User: The target is hemerythrin from Pseudomonadota.

Target sequence: MTEQVSADERVIDVRQIDPRQRHIVILQLFEHLPASGALQLIADHDPKPLRFQIESKYGGNCLWAYLEEGPDVWRVRLRNVPTREKSNG

Starting nanobody, numbered sequentially: QVQLVETGGGLVQAGGSLRLSCAASGRSISDYGVAWFRQAPGTEREFVALITVNGRTTYADSVKGRFVISRDNDKNMAYLQMNSLKSEDTAIYYCGATPPFFIFPLTKPSSYDYWGQGTQVTVSS

Structure prediction before any mutation:
């Protein structure tokens, strides 16, 4: 499945975030995404520890996709995939 | 959380100049990229100019050569010097701020997390 990158999708340079705060900042930014909204991360290594944390916390509500896979630059898209609403509530 | 207040708007004749100020409080403006946007009635906010934390600037084509964005981190201020004003520059001008780790896009209103209330600029033709 090919999905177009949204022009309004924000790109974050993880290298610009204090290492001690990176996971907290990224998780907060993800939580504030609108439904079906996305953000991109640029890092200098594969962000596997962050991936484990996000998948642990959000499961299928976060779609993780590699857009660039190193060796010098890693780019990842995180998309907020809300739980499907089956009733009108 | 940074708070922003724009000042310096007013009525000016075409060809004239104004200098807008964006005063930051609550946080140091040195921690943010800053941009000016403008909005005429019935339109969306339009990008005018931005300045990064490192002082790099970008301008909308419609204002290049006429407007200059700057920052003074010691005074916690950003500025927009507007020269050779035209009637189409009439709008409410807003300053916005974003953390430096957001690197793209920077010319959309959705790229800015904090906003002032705006200052009216009216250019008489």
């Amino acid at each position: 499945m090919t999905e177009q990158v949204s022009a309004d999708e924000r790109v974050i340079d993880v290298r610009q975030i204090d290492p001690r705060q990176r996971h907290i900042v990224i998780l907060q930014l993800f939580e504030h995404l609108p439904a079906s909204g996305a953000l991109q991360l640029i890092a200098d290594h594969d962000p596997k520890p962050l991936r484990f944390q996000i998948e642990s916390k959000y499961g299928g509500n976060c779609l993780w996709a590699y857009l660039e896979e190193g060796p010098d630059v890693w780019r990842v898209r995180l998309r907020n995939v809300p739980t499907r609403e089956k009733s009108n509530g | 959380q940074v708070q922003l207040v724009e000042t310096g708007g007013g009525l000016v004749q075409a060809g004239g100049s104004l200098r807008l100020s964006c005063a930051a409080s609550g946080r140091s403006i040195s921690d943010y990229g800053v941009a000016w946007f403008r909005q005429a009635p019935g339109t969306e906010r339009e990008f005018v100019a931005l300045i990064t934390v490192n002082g790099r600037t970008t301008y909308a084509d419609s204002v290049k050569g006429r407007f200059v964005i700057s920052r003074d981190n010691d005074k916690n201020m950003a500025y927009l010097q507007m020269n050779s004003l035209k009637s189409e520059d009439t709008a409410i001008y807003y300053c916005g701020a974003t953390p430096p780790f957001f690197i793209f896009p920077l010319t959309k209103p959705s790229s800015y997390d904090y906003w002032g209330q705006g200052t009216q600029v009216t250019v008489s033709s």

Advisor: All structures and binding outcomes here are computational predictions, and none has been measured.

User: What do S110Y and S111G do in the nanobody's CDR3?

Advisor: Computed binding goes up, and this design becomes the current lead. Ser110 only grazes the target's Asp8 and Arg10, whereas Tyr110 lies against both and hydrogen-bonds to the Asp8 backbone. Gly111 keeps the backbone hydrogen bond that serine makes to Arg10, and the binder's Pro105 now meets that arginine too. The larger aromatic surface plausibly helps, though the two mutations cannot be credited separately.

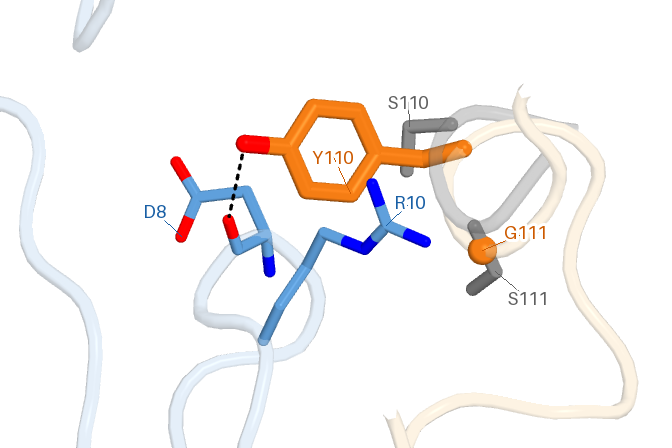
S110Y and S111G beside the target's Asp8 and Arg10, with old side chains gray, new ones orange and target residues blue. Throughout, dashed lines are the polar contacts of just the one model drawn; only those that persist from model to model count as bonds in the text.

User: What about F101Y, F104P and G111L, all in CDR3?

Advisor: The modelled interaction gets much weaker, and the nanobody has no reliable placement. In the lead, Phe101 sits against the target's Ile12, Gln16, Ile17 and Val25, while Phe104 pairs backbone to backbone with Val11. Tyrosine brings a hydroxyl to a largely nonpolar patch, proline lacks the backbone NH that such pairing can require, and leucine adds bulk near Arg10. Any of these could be responsible.

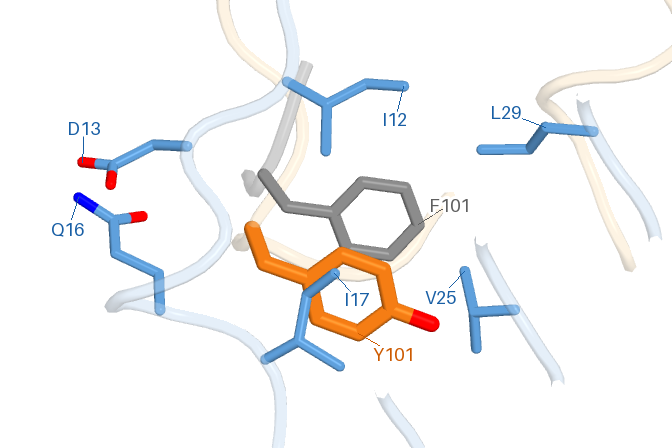
F101Y with the target's Ile12, Asp13, Gln16, Ile17, Val25 and Leu29.

User: How does Y112F fare?

Advisor: Computed binding goes down, so Tyr112 stays. Either ring at this CDR3 position only brushes the target's Arg10, so the contacts do not explain the loss. The hydroxyl may help support the binder's own loop.

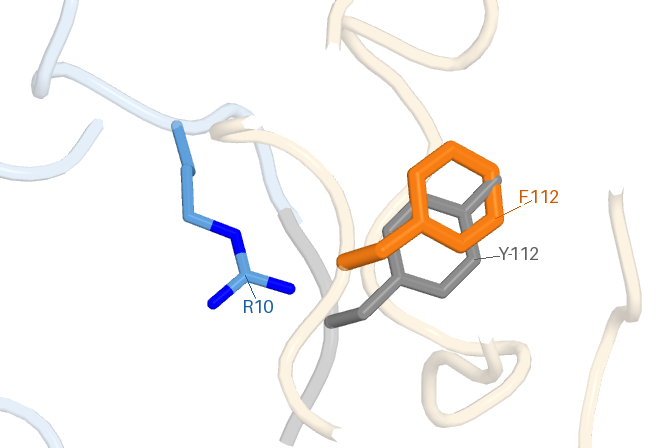
Y112F near the target's Arg10.

User: And I103V, in the middle of CDR3?

Advisor: It sends computed binding sharply down, leaving no dependable model of the complex. The lead's Ile103 forms a backbone hydrogen bond with the target's Val11 and rests against Val11 and Asp13. Valine is similarly branched and just one carbon smaller, so these contacts offer little explanation for so large a drop.

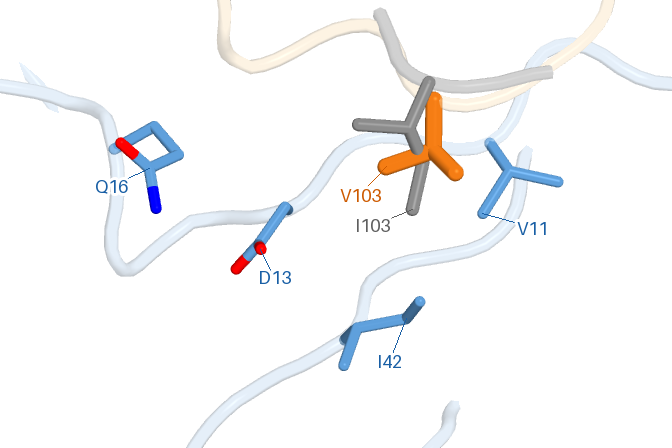
I103V with the target's Val11, Asp13, Gln16 and Ile42.

User: What happens with N54D in CDR2?

Advisor: The modelled interaction is essentially unchanged, and the lead keeps Asn54. Neither residue makes lasting contact with the target, so the added negative charge has no obvious partner to attract or repel.

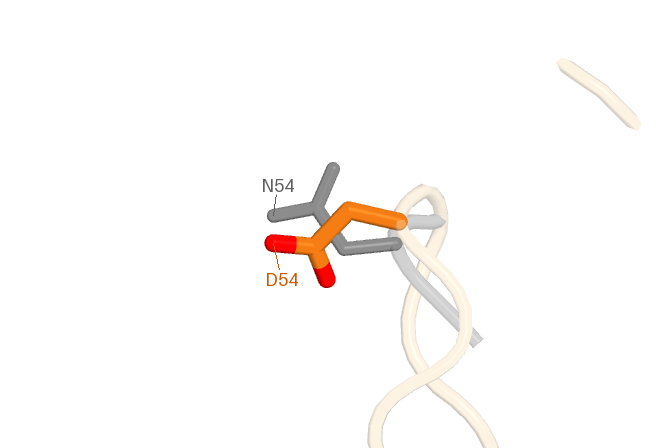
N54D, with no target residue near enough to draw.

User: Suppose CDR3 takes Y110S and D113A.

Advisor: Computed binding falls steeply, and the binding geometry becomes uncertain. Serine gives up the ring that covers the target's Asp8 and Arg10, while alanine cannot form Asp113's salt bridge with Arg10. Both mutations take partners from the same arginine, which may explain the loss, but their shares are unknown.

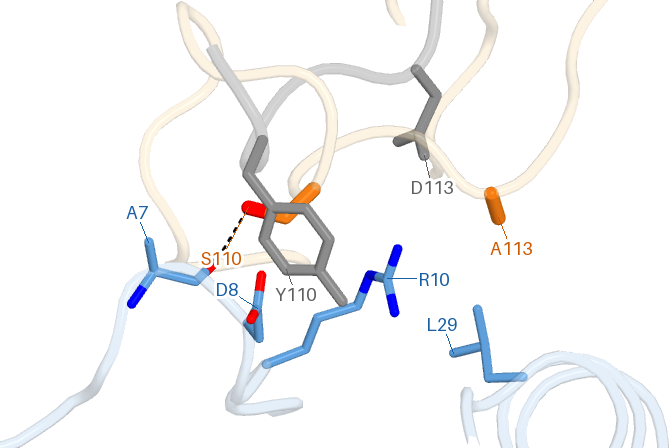
Y110S and D113A with the target's Ala7, Asp8, Arg10 and Leu29.

User: What comes of F102K, P105S and G111Y in the same loop?

Advisor: The result is a far weaker modelled interaction, without a trustworthy pose. Phe102 normally nestles against the target's Arg10, Ile12 and Leu29, and lysine would put a positive charge beside an arginine and nonpolar side chains. Serine also replaces the rigid Pro105 next to Arg10, and tyrosine might crowd the backbone bond at 111. Each is a possible cause, and none is isolated.

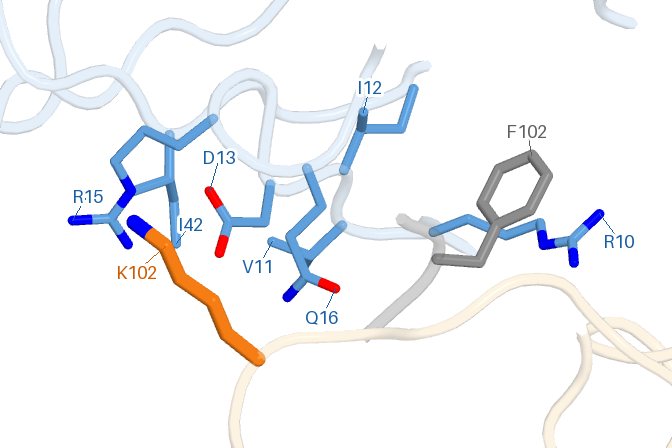
F102K, overlaid on the lead's pose, with target residues including Arg10, Val11, Ile12 and Asp13.

User: How about F101I with D113Y?

Advisor: Computed binding drops a long way, and no convincing complex emerges. Isoleucine is hydrophobic, but it cannot reproduce Phe101's flat face against the target's Ile12, Ile17 and Val25. Tyrosine at 113 removes the charge that pairs with Arg10. The loss could come from either site or both.

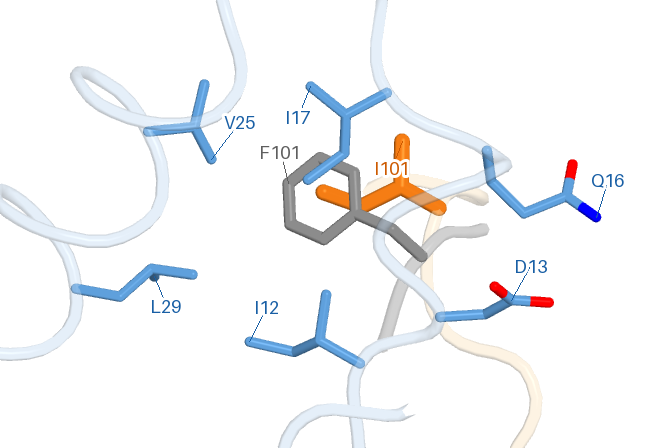
F101I among the target's Ile12, Asp13, Gln16, Ile17, Val25 and Leu29.

User: And F101L by itself?

Advisor: The modelled interaction gets much weaker, with no clear docking position. Phe101 spans the target's Ile12, Gln16, Ile17 and Val25 while its backbone bonds to Asp13. Leucine retains a nonpolar side chain and the same backbone groups, so this single mutation suggests that the patch needs the ring's size and shape as well as its hydrophobicity.

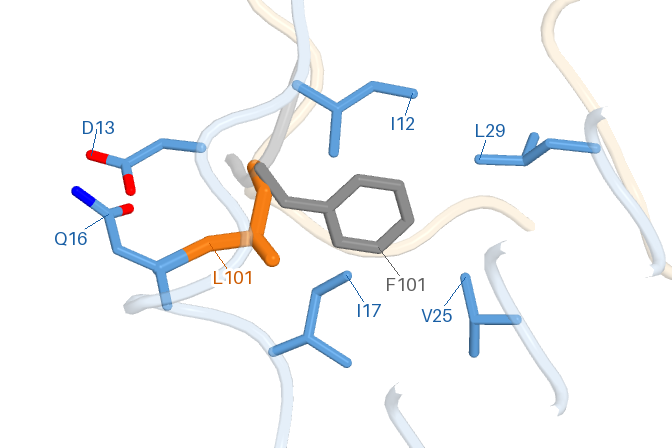
F101L among the target's Ile12, Asp13, Gln16, Ile17, Val25 and Leu29.

User: What do S28P in CDR1, T58E in CDR2 and I103V do together?

Advisor: Computed binding goes up, and all three enter the current lead. Val103 keeps isoleucine's backbone bond to the target's Val11 and its contacts with Val11 and Asp13. Positions 28 and 58 have no persistent target contact before or after.

Since I103V alone sharply lowers computed binding, its effect appears to depend on one or both companions. Proline might stiffen CDR1, and glutamate changes the surface charge, but the contacts do not account for the gain.

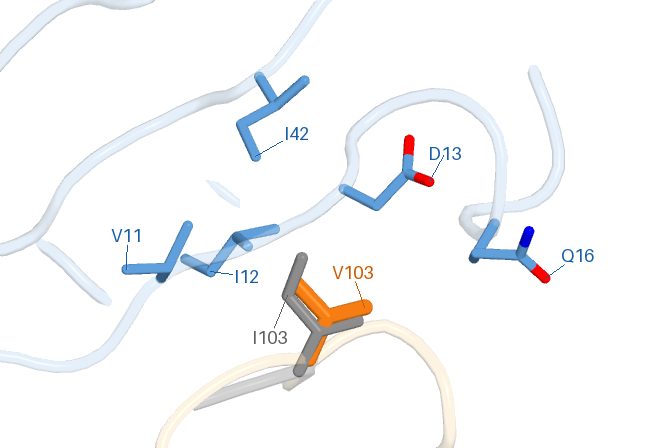
I103V with the target's Val11, Ile12, Asp13, Gln16 and Ile42.

User: What about V53T, T98V and Y112F?

Advisor: This design has a much weaker modelled interaction and cannot be placed reliably. In CDR3, valine removes the hydroxyl of Thr98, a residue that hydrogen-bonds to the target's Arg10. Val53 in CDR2 has no regular target contact. Y112F already lowers computed binding alone in an earlier lead and may contribute, but this combination cannot tell us what the other two do.

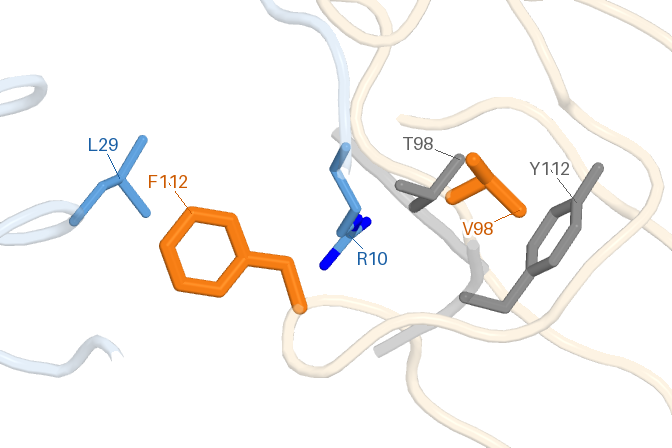
Y112F and T98V, overlaid on the lead's pose, with the target's Arg10 and Leu29.

User: How do T98N and Y110L compare with the lead?

Advisor: Computed binding goes down, so neither is kept. Asn98 only skims the target's Arg10, without threonine's hydrogen bond. Leu110 still touches Asp8 and Arg10, while the binder's Val103 loses contact with Asp13. Leucine may cover the arginine less well than a flat ring, or asparagine may suit the loop poorly, but the effects are not separable.

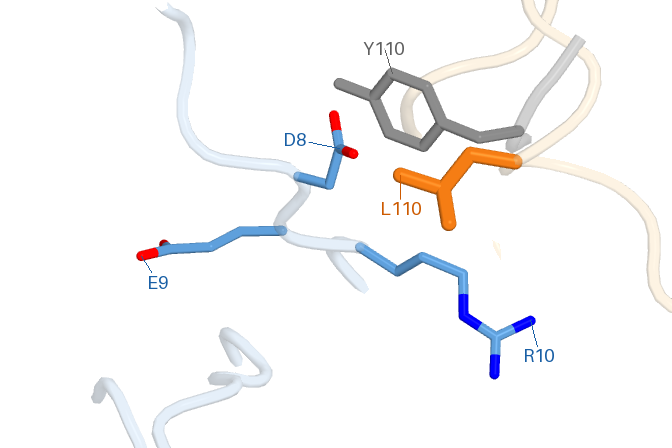
Y110L beside the target's Asp8, Glu9 and Arg10.

User: What does G33N do in CDR1?

Advisor: Computed binding holds about level, and the lead retains Gly33. Neither glycine nor asparagine engages the target consistently, so the added amide seems to be tolerated without contributing.

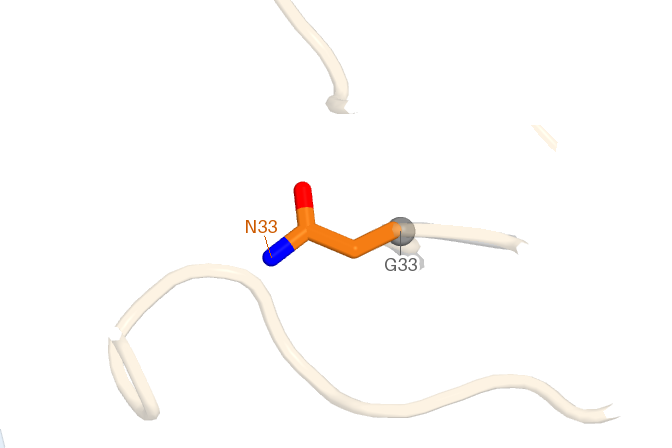
G33N, with no target residue within drawing range.

User: And F101Q with F104L?

Advisor: The modelled interaction weakens greatly, and the pose is unresolved. In this lead, Phe101 reaches the target's Leu29 as well as Ile12, Gln16, Ile17 and Val25, a mostly greasy surface that probably suits polar glutamine poorly. Leu104 could in principle keep the backbone bond to Val11, but it gives up the ring lying against that residue. Its own effect is unknown.

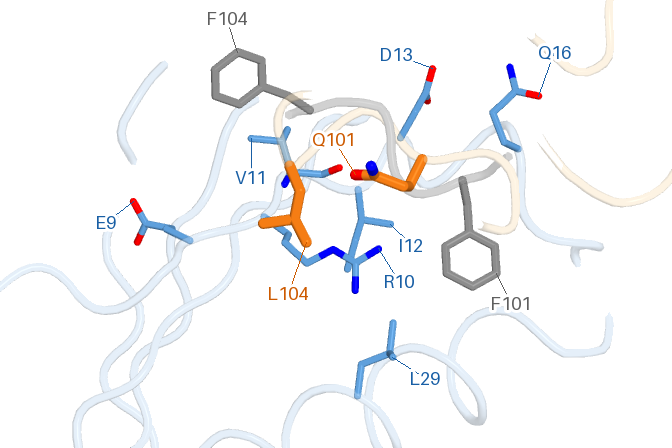
F101Q and F104L, overlaid on the lead's pose, with target residues including Val11, Ile12, Gln16 and Leu29.

User: What if F101Y is paired with F102A?

Advisor: Computed binding is far lower, with no credible arrangement of the two proteins. The lead's neighboring phenylalanines both contact the target's Ile12 and Leu29. Alanine strips away one ring, along with its reach to Arg10, while tyrosine adds a polar tip to the other. Together they probably disrupt this hydrophobic cluster.

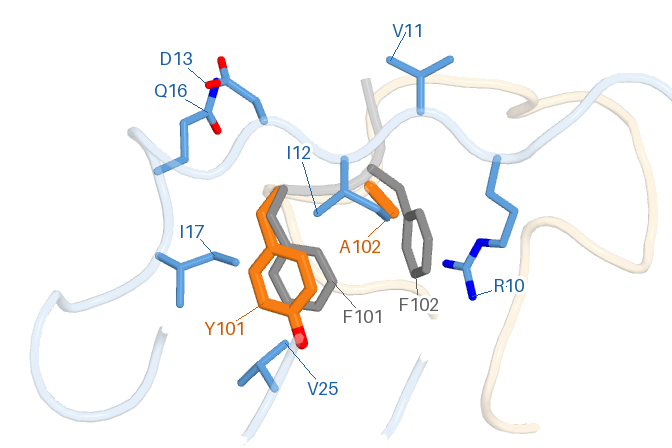
F101Y and F102A with target residues including Arg10, Ile12, Ile17 and Val25.

User: How does the combination of T98D, F101Y and V103K fare?

Advisor: The modelled interaction gets much weaker, and the nanobody finds no well-defined position. Aspartate near the target's Arg10 and lysine near Asp13 look complementary in charge. However, lysine replaces a branched, strand-favoring residue against Val11, and tyrosine again alters the ring at 101. Whatever attraction the charges offer is apparently insufficient, though no single mutation can be blamed.

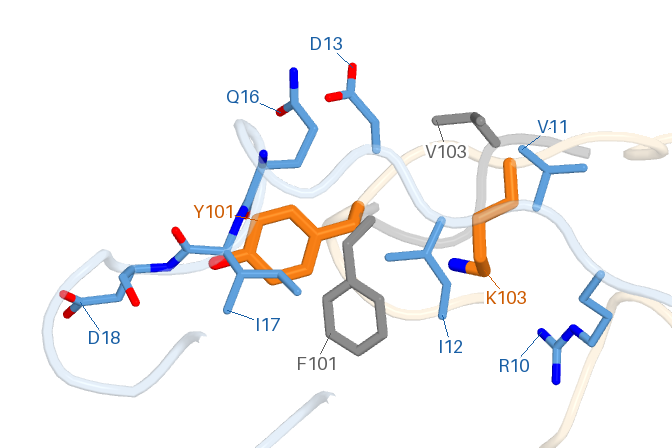
F101Y and V103K, overlaid on the lead's pose, with target residues including Val11, Ile12, Asp13 and Ile17.

User: And T98V alone?

Advisor: Computed binding goes up, making this the current lead. Thr98 hydrogen-bonds to the target's Arg10, whereas Val98 makes only glancing contact, so the contacts do not explain the gain. Valine keeps threonine's branched shape and may settle better within the binder. The hydrogen bond appears dispensable, which suggests that the drops with V53T and Y112F, or with T98N and Y110L, involve more than losing it.

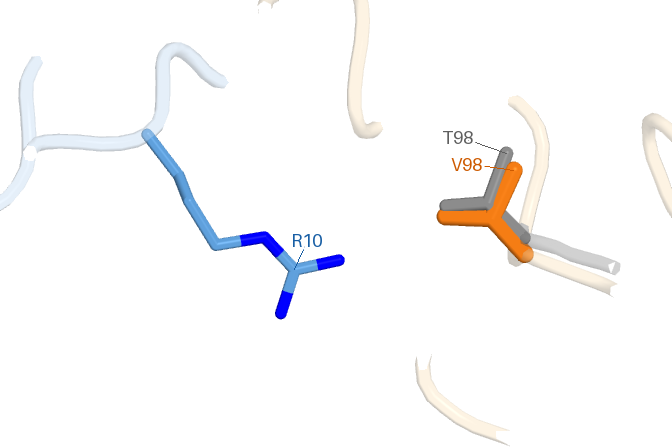
T98V beside the target's Arg10.

User: Which design is best overall, and what does this target want?

Advisor: The current lead is best, with computed binding far above the start and a confidently predicted interface. It carries S28P, T58E, T98V, I103V, S110Y and S111G.

Final sequence: QVQLVETGGGLVQAGGSLRLSCAASGRPISDYGVAWFRQAPGTEREFVALITVNGRTEYADSVKGRFVISRDNDKNMAYLQMNSLKSEDTAIYYCGAVPPFFVFPLTKPYGYDYWGQGTQVTVSS

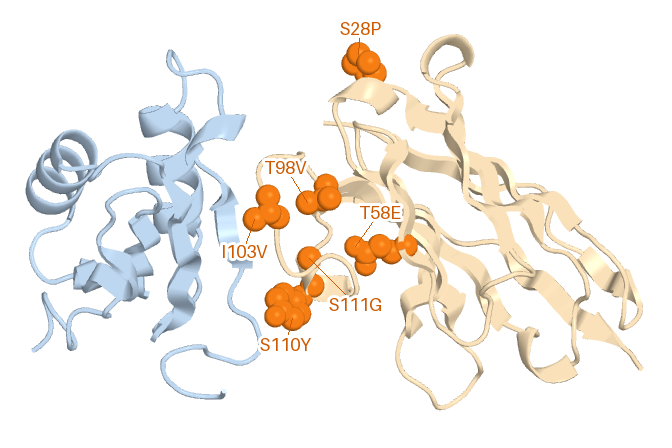
The whole final complex, with the target pale blue, the binder pale orange and side chains that differ from the start as orange spheres.

The predictions favor a CDR3 that pairs with the target's strand from Arg10 to Asp13. The backbones of the binder's Phe101, Val103 and Phe104 supply those hydrogen bonds. Phenylalanine is favored at 101, against Ile12, Gln16, Ile17 and Val25, where even leucine sharply lowers computed binding. Phe102 covers Arg10, Ile12 and Leu29, and Phe104 covers Val11, although both are only ever changed in combination. Position 103 suits a branched hydrophobic residue, with valine favored only alongside Pro28 and Glu58.

Around the target's Arg10, the predictions favor Asp113 for the salt bridge, Gly111 for a backbone hydrogen bond, and Pro105 and Tyr110 for close contact. Tyr110 also touches Ala7 and Asp8, and in this design bonds to the Ala7 backbone. Valine is preferred at 98 and tyrosine at 112, despite their marginal contacts.

The models argue against replacing the phenylalanines, removing the charge at 113 or putting bulk at 111, though much of that evidence comes from combined mutations.